Designing an antibody Fv against an NmrA-like domain-containing protein

This site on a seed-plant NmrA-like domain-containing protein mixes greasy helical side chains with polar loop residues and charges of both signs. An antibody has to cover the nonpolar surface without stranding polar groups away from water or a partner.

Target sequence: MEKSKVLVVGGTGFVGRRIVVASLALGYPTFVLMRPEISLDVDKVQALLSFKAQGARLVEASLDDRARLVAAVRQVDVVVSALSGTHHRSQTVLLQHKLVEAIKEAGNIKELLMLLIFLSVAPVADPSELLR

Starting Fv: VH: EVQLVQSGAEVKKPGASVKVSCKASGYTFTNYGIHWVRQAPGQGLEWIGYINPKKGKTTYARKFQGRVTMTADTSTSTVYMELSSLRSEDTAVYYCARLDLTDDKLSWYWGQGTLVTVSS VL: DVQVTQSPSSLSASVGDRVTITCRSSQSLYQKFGANFLSWYLHKPGKAPQLLIYEVSNRASGVPDRFSGSGSGTDFTLTISSLQPEDFATYYCQQLSYLPWTFGQGTKVEIK

A model of the two together, with the target as the first chain:
């Protein structure tokens, strides 16, 4: 009947923007989490404007503001996390943890898709070093 | 509530500089960029540039490159726009503005405007 | 830079008139994600600009139905179907498809 409402976290990143566009193209009601820090970068604001023009709904919430994050999560059925942290993996893991805790508190999410963007396809001597 | 309060009117001679301030309140200052726009008498609105107050990163319209400097003071939640080598054409009302994305519709919080008059 | 040019620069009209204002950009505002990112503002002396239309045709919250926007690519139109006394003001288009974001020169709508 109605398509699931999708919240994309990290939607201005390379992978995240493709997910936002794909979600909209498939006709899903698509919400993009706009962290306040994104508004500091005019190029990222430009990306958010493009998503909004394509029918996405922007939802402002800091990952550090539990109450606002829970409220954003409660508006949707599915959460896709495309947070990236190639230089600051420990901070990215902490942000992912904050998102998971908000999803648990909200209690309404049917699916969580957590993209492991930091697992690149770059060659390594021991592939097990990419697994955590 | 979000407020942007600008400094008062200025009268300057050609060749001088002017520095307009914009004090922000009602939000986390370092989370949002501040844009500057001007309107000359009988003319349209003209975007001057933008500053990221957290990092001090600026972007200026090409017309103003080399004449405009934007700075931010996080301790006072204030941004500044300085325009040098003033000409009579720089007579305008200068506005600071912050983008608002909270209503799912793009809008702006505007300062009250600062009249800068350049006359010989 | 992408320039936007409005037509006419001014017009005189009576209450109840249909008013049409055009905005033309120097290059297509159609971005790779399919957006024409063009807004319309109302501006009265001594007040901040007020958003009327965003993304070509969407009315901002609280904007009356008499305001409508249309267009694509390089040509955009704001229409006021029946001019009201409070509508005498200067109107601006703004493109947000490319940095720097640029405004039209304005269209002054005056009482006849």
């Amino acid at each position: 009947m109605e398509k699931s409402k999708v919240l994309v976290v990290g939607g201005t990143g390379f992978v995240g923007r493709r997910i936002v566009v794909a979600s909209l193209a498939l006709g899903y009601p698509t919400f993009v989490l706009m962290r306040p820090e994104i508004s500091l970068d005019v190029d990222k604001v430009q990306a958010l404007l493009s998503f909004k023009a394509q029918g996405a709904r922007l939802v402002e919430a800091s990952l550090d503001d539990r109450a606002r994050l829970v409220a954003a999560v409660r508006q949707v059925d599915v959460v896709v996390s495309a947070l990236s942290g190639t230089h600051h993996r420990s901070q990215t893991v902490l942000l992912q943890h904050k998102l998971v805790e908000a999803i648990k508190e909200a209690g309404n999410i049917k699916e969580l898709l957590m993209l492991l963007i930091f697992l690149s396809v770059a060659p390594v001597a021991d592939p097990s070093e990419l697994l955590r | 509530e979000v407020q942007l309060v600008q400094s008062g009117a200025e009268v300057k001679k050609p060749g001088a500089s002017v520095k307009v301030s914009c004090k922000a309140s009602g939000y986390t200052f370092t989370n949002y960029g501040i844009h500057w726009v001007r309107q000359a008498p009988g003319q349209g609105l003209e975007w001057i540039g933008y500053i990221n107050p957290k990092k001090g990163k600026t972007t200026y319209a090409r017309k103003f490159q080399g004449r405009v400097t934007m700075t931010a003071d996080t301790s006072t939640s204030t941004v500044y726009m300085e325009l040098s080598s003033l000409r009579s054409e720089d007579t305008a009302v200068y506005y600071c503005a912050r983008l608002d994305l909270t209503d799912d519709k793009l809008s702006w919080y505007w300062g009250q405007g600062t009249l800068v008059t350049v006359s010989s | 830079d992408v320039q936007v040019t409005q037509s006419p620069s001014s017009l005189s009209a009576s209450v109840g008139d249909r008013v049409t204002i055009t905005c033309r950009s120097s290059q297509s505002l159609y971005q790779k994600f399919g957006a024409n990112f063009l807004s319309w503002y109302l501006h009265k002396p001594g007040k901040a600009p007020q958003l009327l239309i965003y993304e070509v045709s969407n009315r901002a919250s609280g904007v009356p139905d008499r305001f409508s926007g249309s267009g694509s690519g390089t040509d955009f139109t704001l229409t006021i179907s029946s001019l009201q006394p409070e509508d005498f003001a200067t109107y601006y288009c703004q493109q947000l498809s490319y940095l720097p974001w640029t405004f039209g020169q304005g269209t002054k709508v005056e009482i006849k």

Numbering runs sequentially along each chain, not by an antibody scheme. All structures and binding changes here are computed by a model, not measured. Each trial mutates the incumbent, meaning the best design so far.

Trial 1 changes heavy-chain aspartate 104 to threonine in CDR-H3 and light-chain tryptophan 101 to aspartate in CDR-L3. The starting Fv has no reliable placement on the target, so their contacts are unknown. The pair is predicted to be deleterious and is dropped. The mutant cannot be placed either, leaving no structural explanation.

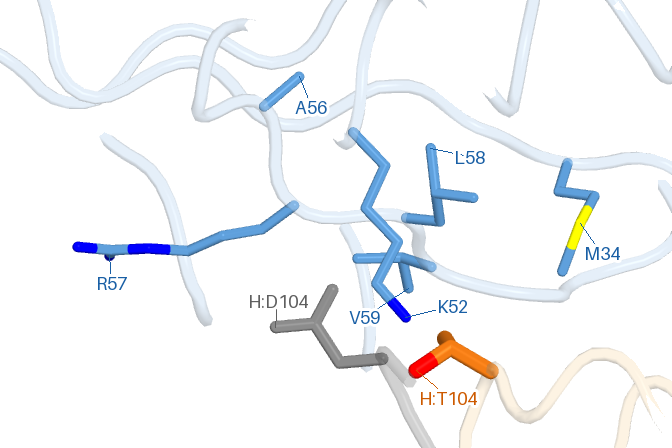
Heavy-chain aspartate 104 to threonine near target Lys52 and Arg57, with the old side chain gray, the new one orange and target residues blue. Dashes in these pictures mark polar contacts in a single prediction; only those that persist from model to model count as bonds in the text.

Trial 2 changes light-chain phenylalanine 37 to leucine in CDR-L1, again with no known starting contacts. Computed binding goes up, and the mutation is kept. The complex now has a credible arrangement, with the leucine against target Leu49 and Ser50. A smaller aliphatic side chain may fit this helix better than a rigid ring.

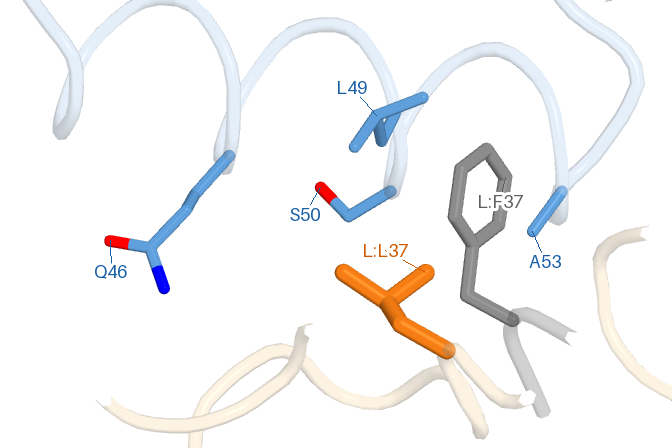
Light-chain phenylalanine 37 to leucine, beside target Leu49 and Ser50.

Trial 3 changes heavy-chain asparagine 31 to glycine in CDR-H1, plus leucine 101 to phenylalanine and threonine 102 to aspartate in CDR-H3. On the target, the asparagine touches Pro36 and Ser39, the leucine Met34, Leu48 and Leu49, and the threonine Met34 and Glu60. The variant underperforms in silico and is discarded. Phenylalanine adds target Leu58, but glycine loses Pro36 and aspartate holds no lasting contact, perhaps repelled by Glu60. No single mutation can be blamed.

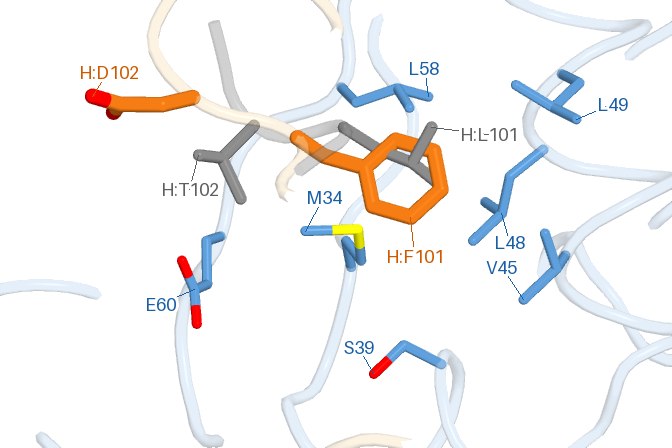
Heavy-chain leucine 101 to phenylalanine and threonine 102 to aspartate, with target Met34, Leu49 and Glu60.

Trial 4 changes light-chain serine 97 to tyrosine in CDR-L3, where the backbone hydrogen-bonds to target Gln46. Computed binding goes down, so the incumbent stays. That bond survives, but light-chain Leu96 and Phe33 lose their contacts with Gln46, suggesting that the ring disturbs its neighbours in this setting.

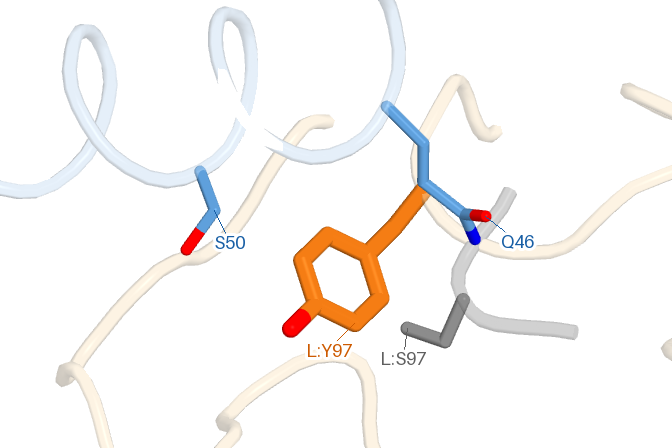
Light-chain serine 97 to tyrosine, near target Gln46 and Ser50.

Trial 5 changes heavy-chain glycine 33 to serine, at a CDR-H1 position that grazes target Ser39 and Leu40. This is predicted to be deleterious, and glycine remains. Serine adds no firm contact, while heavy-chain Tyr50 loses its packing and hydrogen bond with target Leu40. Even a small side chain may displace that loop.

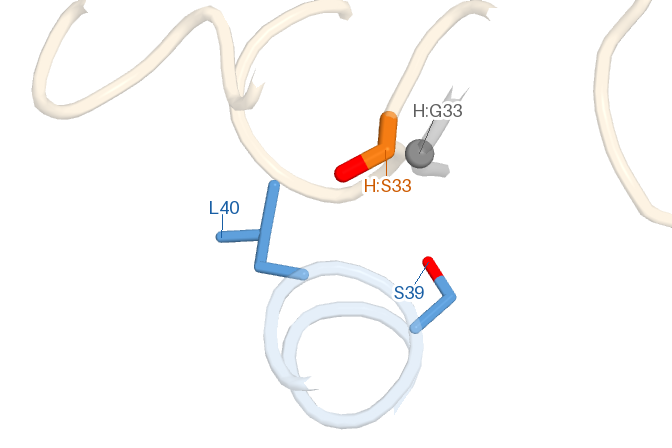
Heavy-chain glycine 33 to serine, beside target Ser39 and Leu40.

Trial 6 combines heavy-chain threonine 30 to asparagine in CDR-H1 with light-chain tryptophan 101 to tyrosine. The threonine brushes target Leu40, and the tryptophan rests on Gln46. Computed binding falls sharply, and neither is kept. The model can no longer place the antibody reliably. Losing the broad indole ring is a plausible cause, but the two effects cannot be separated.

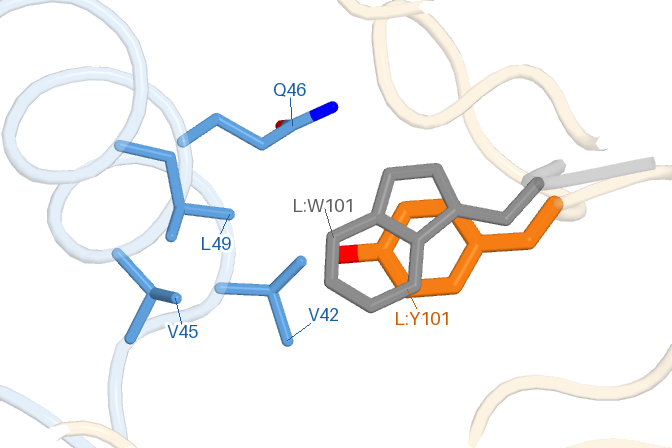
Light-chain tryptophan 101 to tyrosine, with target Val42, Gln46 and Leu49.

Trial 7 changes heavy-chain glycine 33 to phenylalanine, again at the fringe of target Ser39 and Leu40. It underperforms badly in silico and is dropped. No dependable complex emerges. Together with the serine result, this suggests there is little room for any side chain.

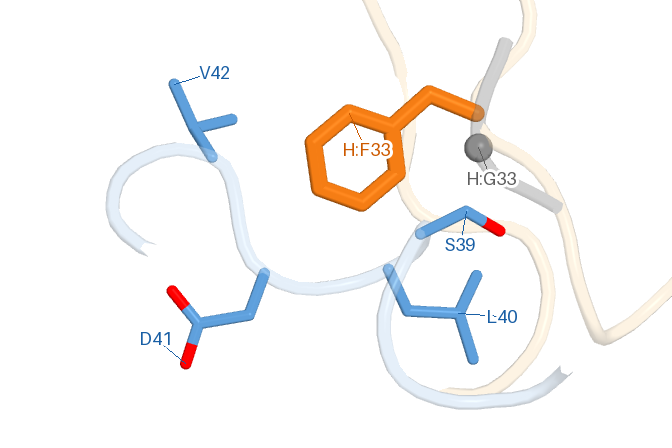
Heavy-chain glycine 33 to phenylalanine, near target Ser39 through Val42.

Trial 8 changes heavy-chain leucine 101 to tyrosine, where leucine nestles among target Met34, Leu48 and Leu49. Computed binding goes down, and leucine stays. Tyrosine retains only Met34, and neighbouring CDR-H3 contacts disappear. This greasy patch probably accommodates a long, hydroxyl-tipped ring poorly.

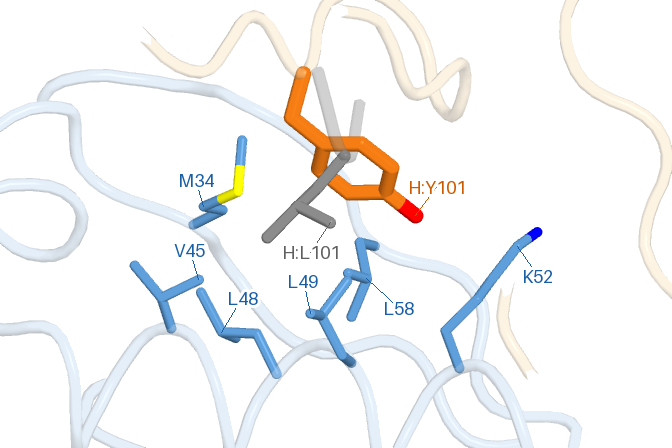
Heavy-chain leucine 101 to tyrosine, with target Met34, Leu48 and Leu49.

Trial 9 changes heavy-chain tyrosine 32 to lysine in CDR-H1, where the tyrosine hydrogen-bonds to target Glu60. The mutation is predicted to be beneficial and joins the incumbent. Lysine bonds to the backbone of target Pro36, and heavy-chain Asn31 gains target Glu37. A flexible cation may suit this acidic neighbourhood, though packing is lost elsewhere and the contacts give no clean explanation.

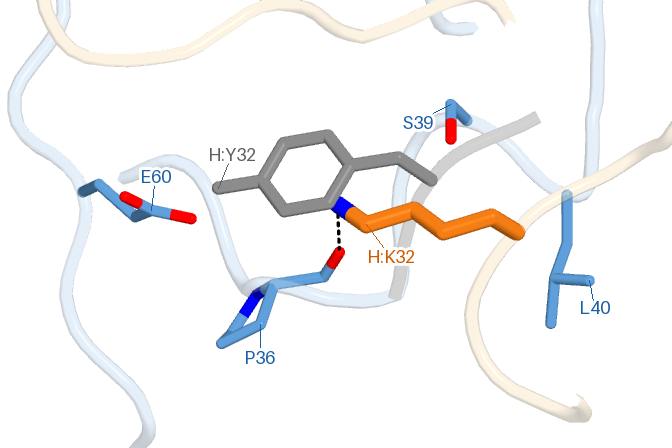
Heavy-chain tyrosine 32 to lysine, near target Pro36 and Glu60.

Trial 10 changes light-chain leucine 96 to tyrosine and serine 97 to tyrosine in CDR-L3. The leucine's backbone bonds to target Gln46, which the serine now only skims. The pair outperforms the incumbent in silico and is carried forward. Tyr96 lies against target Leu49 while Tyr97 supplies the backbone bond to Gln46. Heavy-chain Lys32 also gains a salt bridge to target Glu60. Covering Leu49 may help, but Tyr96 is never tested alone, and the background has changed since Tyr97 lost in trial 4.

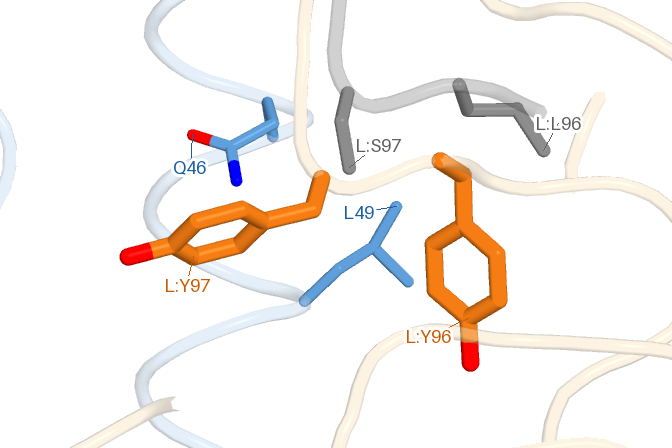
Light-chain leucine 96 and serine 97, each to tyrosine, beside target Gln46 and Leu49.

Trial 11 changes heavy-chain aspartate 103 to isoleucine in CDR-H3. The aspartate forms a salt bridge with target Arg57 and a hydrogen bond to the Leu58 backbone. The swap is predicted to be strongly deleterious and is rejected. Isoleucine touches both residues but can make neither polar interaction, and packing apparently cannot compensate.

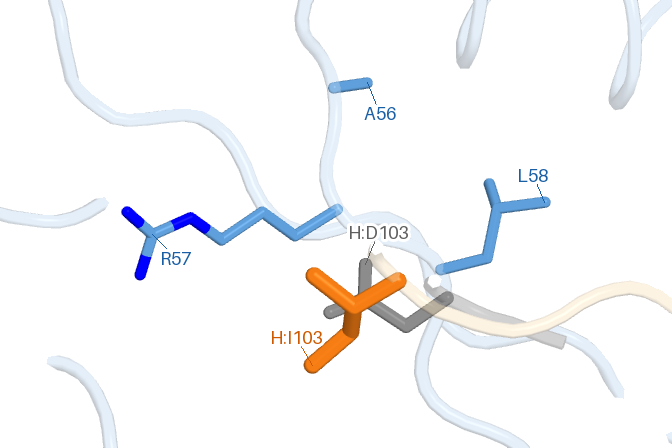
Heavy-chain aspartate 103 to isoleucine, with target Arg57 and Leu58.

Trial 12 changes heavy-chain lysine 32 to tyrosine, replacing the salt-bridge partner of target Glu60 with the original residue. Computed binding drops steeply, so lysine stays. Tyrosine offers Glu60 only a hydrogen bond, which suggests that the charge pairing matters.

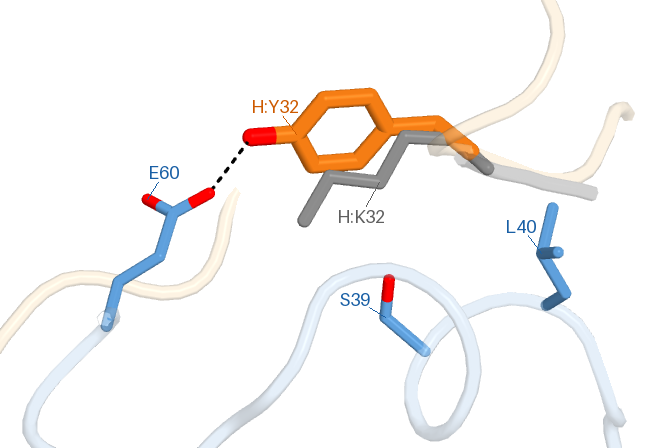
Heavy-chain lysine 32 to tyrosine, near target Ser39, Leu40 and Glu60.

Trial 13 pairs heavy-chain histidine 35 to leucine in CDR-H1 with light-chain phenylalanine 33 to tryptophan in CDR-L1. The histidine just reaches target Val42, and the phenylalanine sits on Ala25. This variant underperforms in silico and is set aside. Tryptophan keeps Ala25, leucine finds no stable partner, and heavy-chain Tyr50 and Asn52 lose hydrogen bonds to target Leu40 and Asn52's partner Asp41. The loop contacts that form instead may be poorer substitutes.

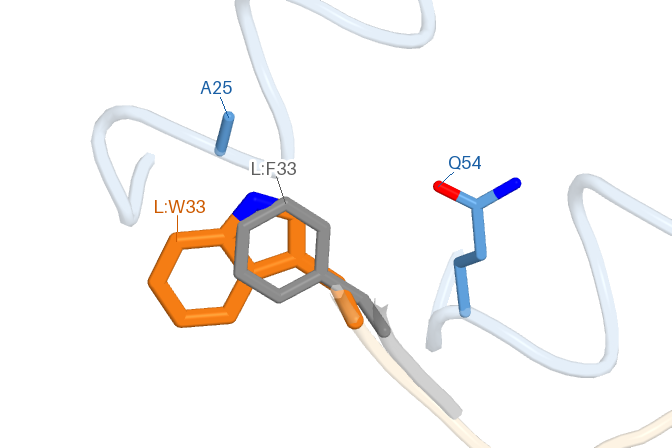
Light-chain phenylalanine 33 to tryptophan, with target Ala25 and Gln54.

Trial 14 changes heavy-chain asparagine 52 to histidine in CDR-H2, light-chain tyrosine 30 to leucine in CDR-L1 and light-chain asparagine 58 to lysine in CDR-L2. The heavy-chain asparagine bonds to target Ser39 and Asp41 and touches Leu40, while the other two lack consistent contacts. Computed binding goes up, and all three are kept. Histidine holds Ser39 and Leu40, and heavy-chain Lys54 gains hydrogen bonds to target Glu37 and Ser39. The leucine stays unengaged, and the new lysine sits near target Lys52, a like charge. A better CDR-H2 fit is plausible, but no mutation is isolated.

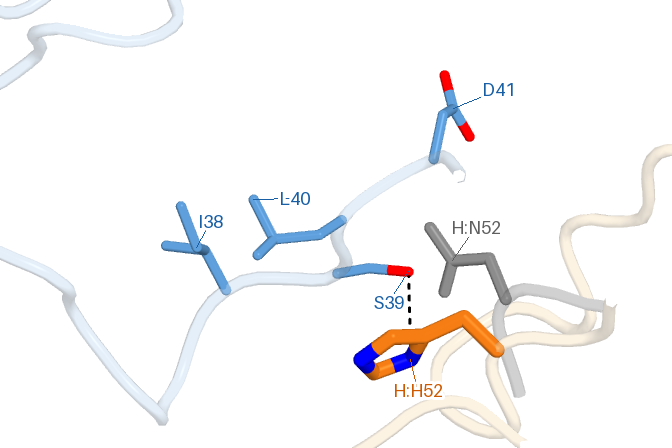
Heavy-chain asparagine 52 to histidine, beside target Ser39, Leu40 and Asp41.

The trial 14 design is the best overall, with a confidently modelled interface and predicted binding far better than the start.

Final Fv: VH: EVQLVQSGAEVKKPGASVKVSCKASGYTFTNKGIHWVRQAPGQGLEWIGYIHPKKGKTTYARKFQGRVTMTADTSTSTVYMELSSLRSEDTAVYYCARLDLTDDKLSWYWGQGTLVTVSS VL: DVQVTQSPSSLSASVGDRVTITCRSSQSLLQKFGANLLSWYLHKPGKAPQLLIYEVSKRASGVPDRFSGSGSGTDFTLTISSLQPEDFATYYCQQYYYLPWTFGQGTKVEIK

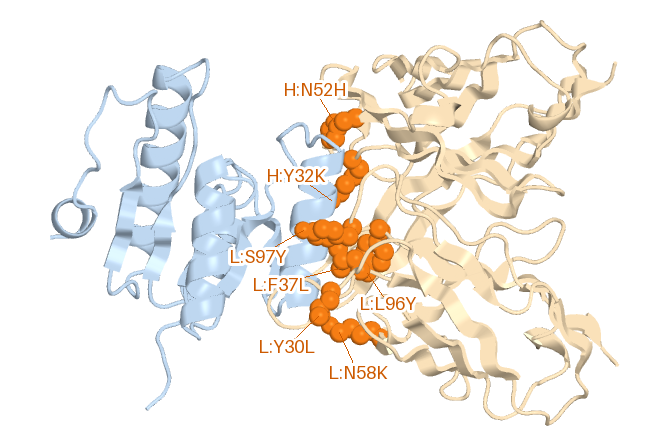
The final complex, with the target pale blue, the antibody pale orange and side chains that differ from the start as orange spheres.

The predictions favor a hydrophobic centre around target Leu49, built from heavy-chain Leu99, Leu101 and Leu106 and light-chain Leu37, Tyr96 and Trp101. Beside it they favor complementary charges, with heavy-chain Lys32 facing target Glu60 and heavy-chain Asp103 facing target Arg57. The target loop around Ser39 takes hydrogen-bonding partners, here heavy-chain Tyr50, His52, Lys54 and Lys57. On the heavy chain, the model argues against removing either salt bridge, enlarging Gly33 or putting tyrosine at 101. Replacing light-chain Trp101 also looks risky, although that evidence comes only from combined mutations.